The target is bacterial large ribosomal subunit protein uL18: MFSRKSNSRSRSKIRIRKKISGTTDKPRLTVYRSLNNVYAQLIDDSTGKTIAAASSLSKELAESLKNQKGKISKSKLVGNLIAKKAKEKNIEVVVFDRNGYRYHGRIQAIAEGAREGGLKF

The starting design is an 86-residue minibinder: PERYYGGISEADRREQIEFLEDMIRDAREEMAEEEDWEGMLEGIRGHLRRLARHMPPEEAERYRRRLRELERRFEEFLRREEEAQQ

Co-folded model of the target and the binder:
Amino acid sequence: MFSRKSNSRSRSKIRIRKKISGTTDKPRLTVYRSLNNVYAQLIDDSTGKTIAAASSLSKELAESLKNQKGKISKSKLVGNLIAKKAKEKNIEVVVFDRNGYRYHGRIQAIAEGAREGGLKF
Amino acid sequence: PERYYGGISEADRREQIEFLEDMIRDAREEMAEEEDWEGMLEGIRGHLRRLARHMPPEEAERYRRRLRELERRFEEFLRREEEAQQ
Repeated sequence: MFSRKSNSRSRSKIRIRKKISGTTDKPRLTVYRSLNNVYAQLIDDSTGKTIAAASSLSKELAESLKNQKGKISKSKLVGNLIAKKAKEKNIEVVVFDRNGYRYHGRIQAIAEGAREGGLKF
Repeated sequence: PERYYGGISEADRREQIEFLEDMIRDAREEMAEEEDWEGMLEGIRGHLRRLARHMPPEEAERYRRRLRELERRFEEFLRREEEAQQ
């Protein structure tokens, strides 16, 4: 039995994670995904503070998610929500941290939703 | 009390705790399935690190124990994957 996805060479993911940092004026928008859910956070690395967070489990999205098919469209709603929360905190410009994920699928959908919601990156 | 909230509102603190609980529960329930758990565990670890100063020390330690359990499970998964490649 062999695994093509569980590579002991995950050192490349470590290097990517260490390179991206946010500031108070330009916070880091980072994303995570699981099999069924996606998560987004807006982080000020200079103060160690999480400015805002949103996910596919957020109560604000419960009704909107009922009408969505597929993980891509749900991920776009999460992007819209984190952008809304960012605006409520007077944040418009961020640095996007794909957290080692490839920029496609759900990760791309979060980013597109965040841009549609007004975030610049 | 007040020092455990310092620097965030009670509403923001509650939201961040719920976010943490959702990530931990998701990881606990699904980790045995697929590859992307290193990213999720880093997310939980970072979120907890940032949130811990806003909760009582014993509550923060309970979350740290839950995270260590998830980390052990992920390390076991990686070990089994490496053995399967041999």

The site spans target strands bearing Y32, Y39, Q41 and T50, a loop carrying S34 and N37, and helices presenting several basic side chains. The binder meets it mainly with the first two of its three helices. All structures and outcomes here are computed predictions, not measurements, and real binding may differ. Each mutant is made from, and compared with, the best design so far, called the template.

## E34S/A84E

With E34S/A84E, the binder is predicted to hold the target more firmly. Binder loop residue 34 trades a glancing contact with target K5 for equally light ones with target S34 and L35, while position 84 has no lasting contact. Elsewhere, binder D36 settles against target R33, and binder D22 loses a backbone hydrogen bond to target Y39. Neither mutation can be credited alone, and both enter the template.

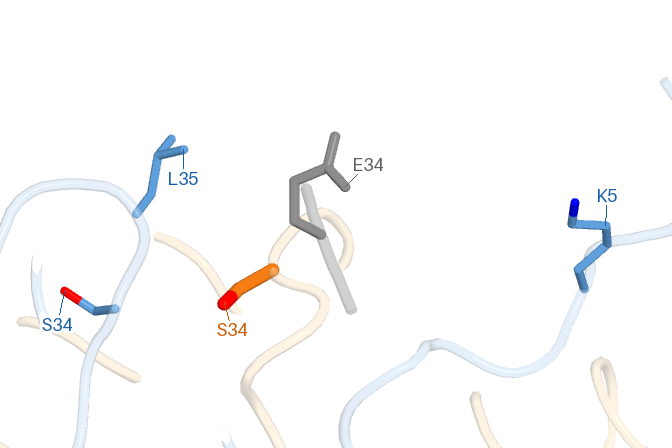
E34S near target K5, S34 and L35, with the old side chain gray, the new one orange and target residues blue. In every panel, a dashed line is a polar contact in that particular model; some don't hold up in repeat predictions, and the text doesn't count them.

## W37F/F74Y

Once W37F/F74Y is made, the binder is expected to grip about as tightly as the template, which is kept. Neither position contacts the target consistently, before or after. The pose shifts: binder D36 and M40 leave target R33, D36 hydrogen-bonds to target Y101, and binder E15 rests on target K85. These changes may offset one another.

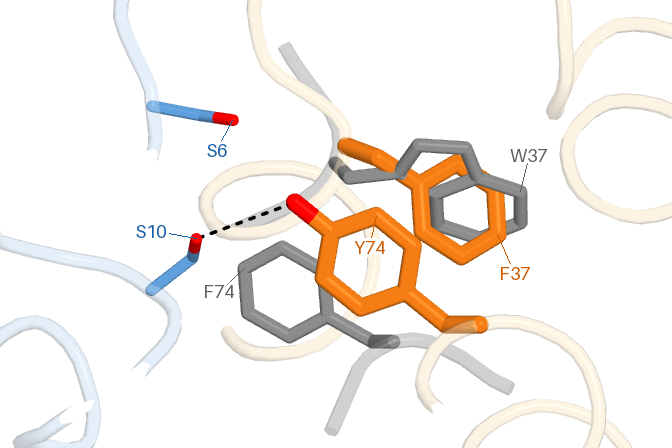
W37F and F74Y, with target S6 and S10.

## D26R/E38D

According to the prediction, D26R/E38D makes the binder far worse at holding the target. In the template, binder D26 in helix 1 hydrogen-bonds to target S34, N37 and Y39, and binder E38 to target S10. The mutant cannot be placed reliably, so its contacts are unknown. A long, positive arginine probably cannot replace a compact hydrogen-bond acceptor, though E38D may contribute. Both are dropped.

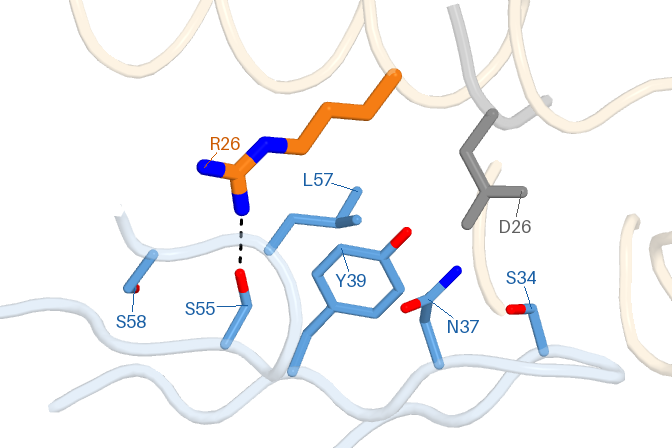
D26R, with target residues including S34, N37 and Y39.

## M31P/W37F

The predicted consequence of M31P/W37F is stronger binding. Neither position has a stable target contact in either design, and binder M40 loses its packing against target R33 and Y39, so the contacts do not explain the gain. Proline might stiffen the loop after helix 1, but its effect is not isolated. This mutant becomes the template.

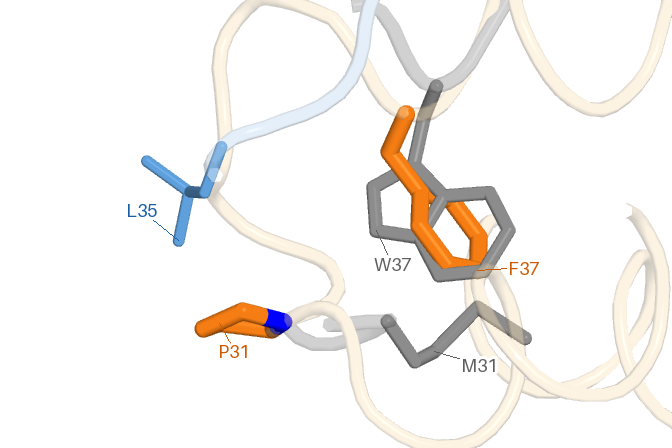
M31P and W37F, with target L35.

## D26R/E42Q

With D26R/E42Q, the modelled binder holds the target far less firmly, and the pair is discarded. The mutations remove the aspartate that bonds to target S34, N37 and Y39, and a glutamate that only grazes target R15 and Y32. Again no dependable pose emerges. D26R is common to both collapses, making it the likely cause.

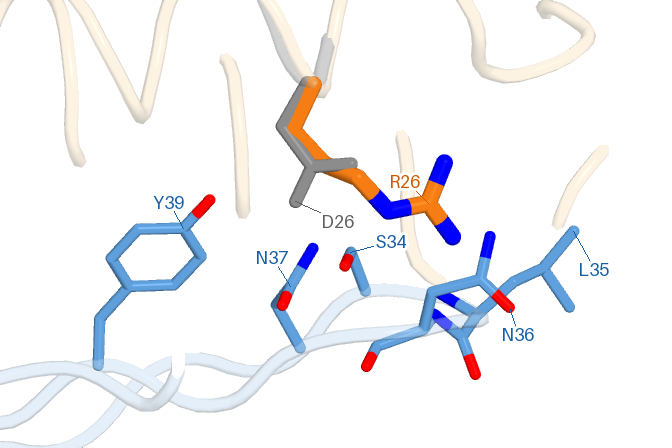
D26R laid onto the template's pose, with target S34, L35, N36, N37 and Y39.

## E38N/F74Y

Once E38N/F74Y is made, the predicted grip is about as tight as before. Binder residue 38 gives up a faint contact with target S12, which apparently matters little, and residue 74 still has no regular partner on the target. The template stands.

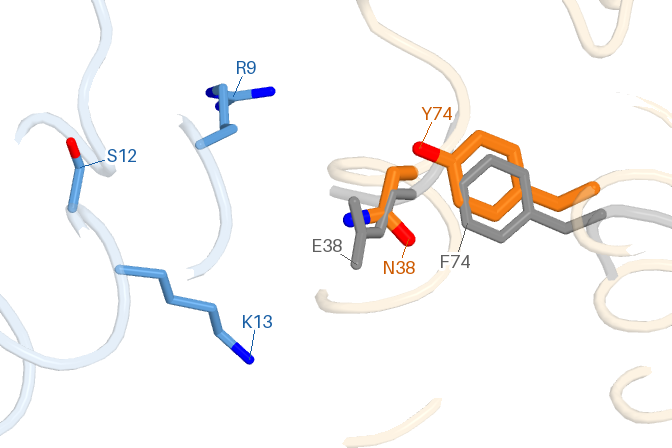
E38N and F74Y, with target R9, S12 and K13.

## G43A/L78E

By the prediction, G43A/L78E leaves the binder no better or worse at holding the target, and is not adopted. The new methyl at binder position 43 lies against target Y32, which glycine hardly reaches. Binder residue 78 stops brushing target R9, and binder R50 loses its hydrogen bond to target Q41, possibly cancelling the added packing.

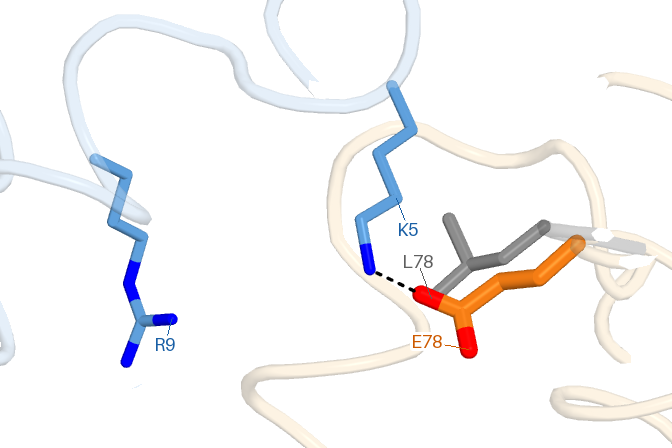
L78E, with target K5 and R9.

## E18R/E30Q

The computed consequence of E18R/E30Q is preserved binding. Binder R18 leans on target K59, but this brings two positive charges together. Binder Q30 keeps the hydrogen bond to the backbone of target L35 while losing the glutamate's packing on that loop. Binder M40 regains target Y39, and binder D26 loses its packing against target N37. The template is unchanged.

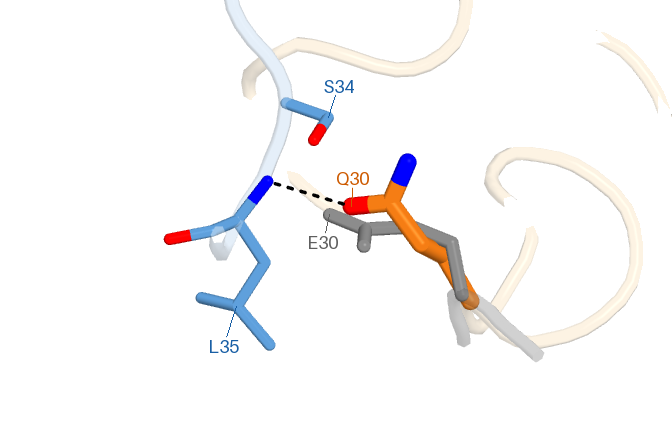
E30Q, with target S34 and L35.

## Q16H/E81D

With Q16H/E81D, the binder is expected to hold the target about as firmly. Like glutamine, binder H16 sits against target T50 and hydrogen-bonds to its backbone, and it also reaches target A52. Histidine thus seems able to do the same job. Binder D81 only skims target R4. Neither mutation is carried forward.

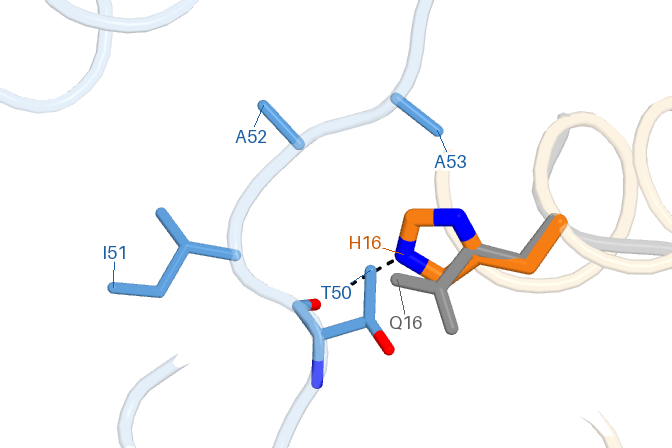
Q16H, with target T50, I51, A52 and A53.

## Q16S/D22Y

Once Q16S/D22Y is made, the binder is predicted to grip more loosely than the template. Binder S16 loses both the hydrogen bond and the packing at target T50, presumably because serine is too short. Binder Y22 keeps the contact with target L57 and adds target S58. The loss at position 16 is a plausible explanation, but a cost from the tyrosine cannot be excluded. Both are dropped.

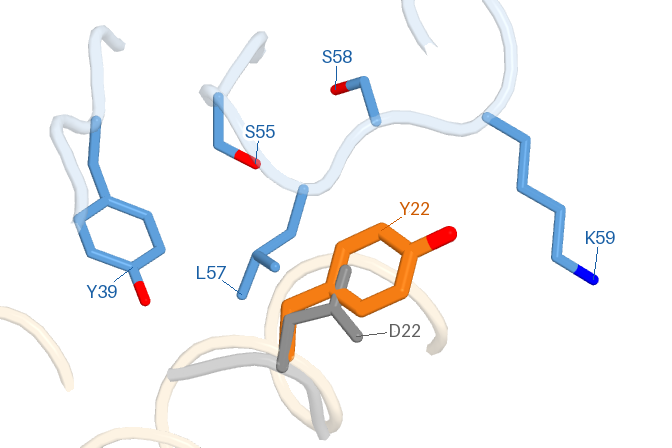
D22Y, with target residues including L57 and S58.

## G7Q/E81R

According to the prediction, G7Q/E81R makes the binder neither better nor worse at holding the target. Binder loop residue 7 turns a fleeting contact with target K49 into a backbone hydrogen bond, without evident benefit. Binder residue 81 has no lasting contact with either charge. The template stays.

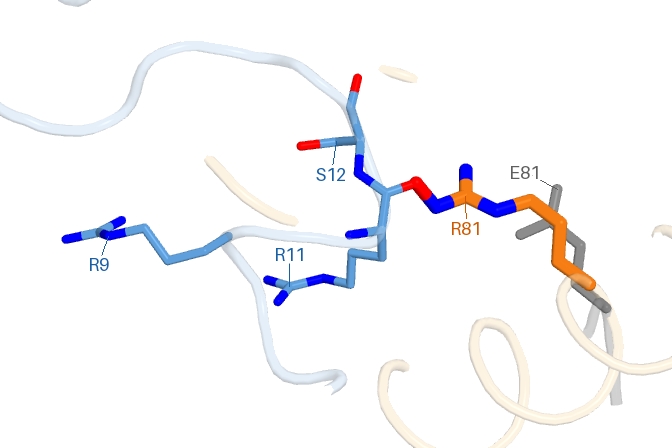
E81R, with target R9, R11 and S12.

## G43A/E81R

The expected result of G43A/E81R is essentially unchanged binding, so the template is retained. Binder A43 again meets target Y32, and binder R50 again loses its bond to target Q41, while binder R81 finds no partner. The recurrence suggests that this trade comes from the alanine.

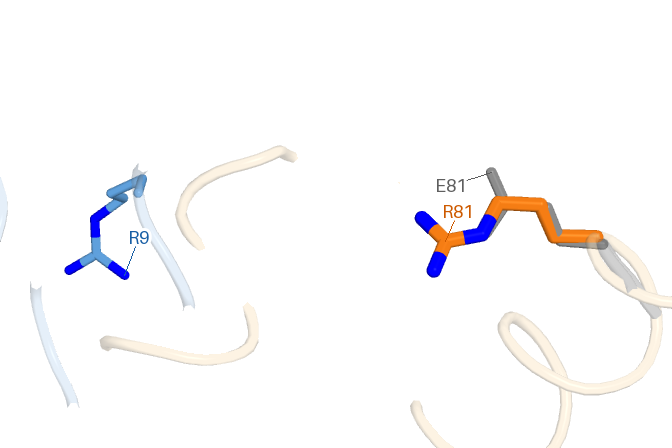
E81R, with target R9.

## E38K/L78M

With E38K/L78M, the predicted hold is about as firm as the template's. Binder positions 38 and 78 lose marginal contacts with target S12 and R9, respectively. Tolerance of even a charge reversal suggests that position 38 is peripheral. Neither mutation is kept.

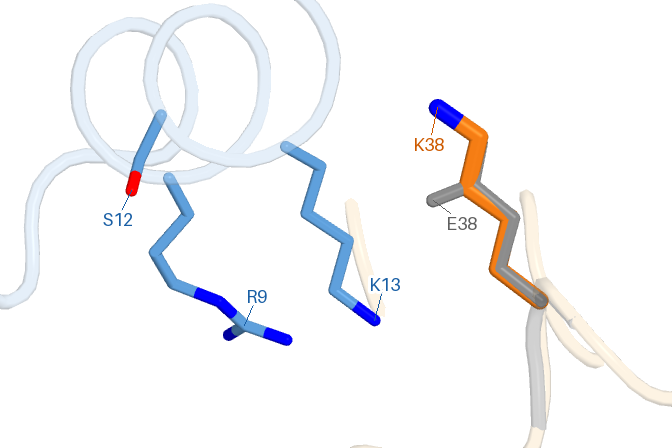
E38K, with target R9, S12 and K13.

## E42T/G43W

Once E42T/G43W is made, the modelled grip loosens, and the mutant is set aside. Binder T42 loses light contacts with target R15 and Y32. Binder W43 spreads over target T30, V31, Y32, Y39, A40 and Q41, while binder F19 parts from target S55. Tryptophan may wedge apart surfaces that have room for alanine, although E42T is not tested separately.

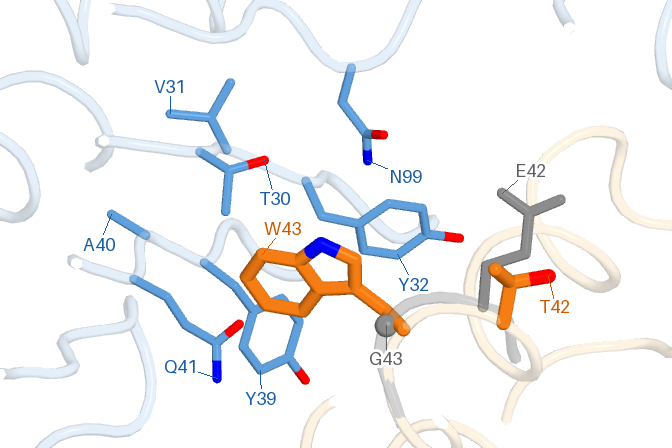
G43W and E42T, with target residues including Y32, Y39 and Q41.

## G7K/E81R

In the prediction, G7K/E81R leaves the binder about as good at holding the target. Binder K7, like the glycine, only grazes target K49, and binder R81 again makes no persistent contact. The template remains in place.

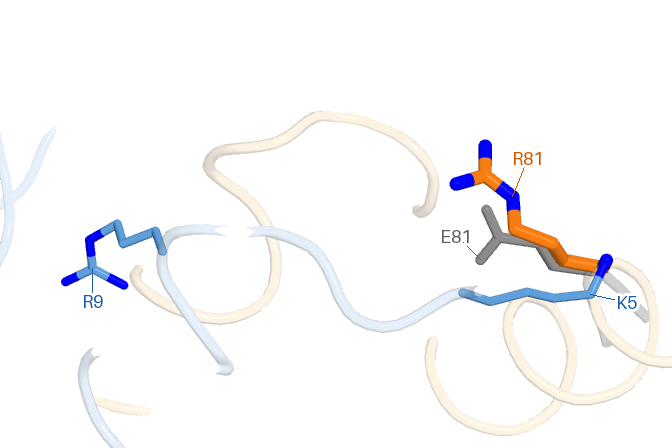
E81R, with target K5 and R9.

## E35L/R50V

The predicted consequence of E35L/R50V is greatly weakened binding. Binder L35 cannot make the glutamate's salt bridge to target R33. Binder V50 still lies against target G48 and K49 and touches target T50, but lacks the arginine's hydrogen bonds to target Q41 and T50 and its reach to target I43. The pose shifts, with binder H47 now pressed against target Q41. Either set of lost polar contacts could be responsible, and both mutations are dropped.

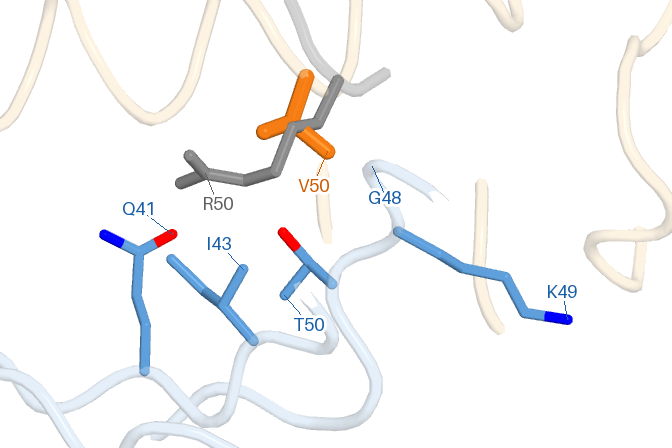
R50V, with target Q41, I43, G48, K49 and T50.

## D26L/G43F

With D26L/G43F, the binder is predicted to hold the target far less firmly. Binder L26 touches target N37, Y39 and L57 but cannot form the aspartate's hydrogen bonds. Binder F43 covers much the same strand surface as tryptophan. The pose moves, binder M40 meets target Y32, and binder E30 lets go of target S34 and L35. Lost hydrogen bonds and added bulk may both contribute, and neither mutation is kept.

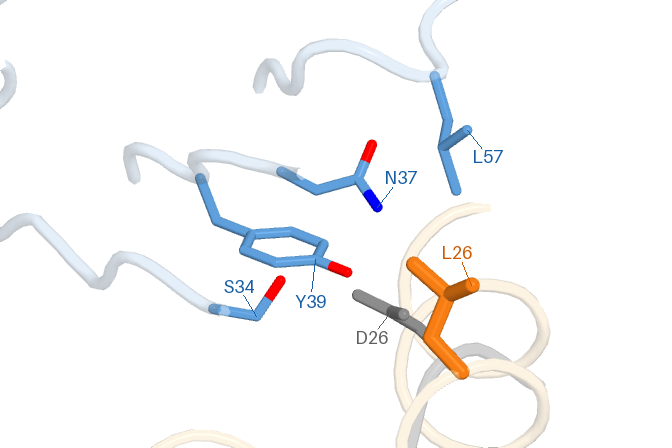
D26L, with target S34, N37, Y39 and L57.

## Final design

The best design carries M31P/E34S/W37F/A84E: PERYYGGISEADRREQIEFLEDMIRDAREEPAESEDFEGMLEGIRGHLRRLARHMPPEEAERYRRRLRELERRFEEFLRREEEEQQ

Its interface is modelled with confidence, and it is predicted to bind far better than the starting design.

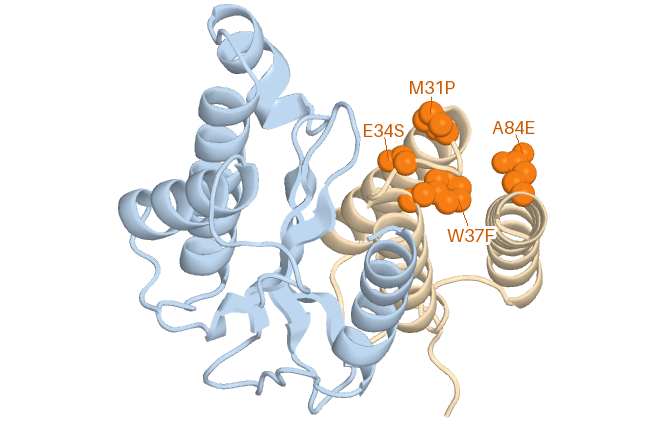
The final complex, with the target pale blue, the binder pale orange and side chains that differ from the start as orange spheres.

## What the target wants

The predictions favor an aspartate at binder position 26, hydrogen-bonded to target S34, N37 and Y39. They also favor a polar side chain at binder position 16 that reaches the backbone of target T50, as glutamine and histidine do. Acidic binder E35, facing target R33, and the long hydrogen-bond donor R50, facing target Q41 and T50, appear worth keeping, though they are tested only together.

Other contacts are modelled but never tested by mutation. Hydrophobic binder F19 and M23 cover target Y39, binder H47 bonds to target Q41, and binder D12, E15 and D36 pair with target K89, K85 and R33, respectively.

The predicted gains come from pairs of mutations with little direct target contact, each including a change in the loop between binder helices 1 and 2. At the interface itself, the predictions favor keeping binder position 43 small, as glycine or alanine. With the caution that every mutant is a double, they argue against large aromatics there, arginine or leucine at 26, serine at 16, and hydrophobic replacements at 35 and 50 together.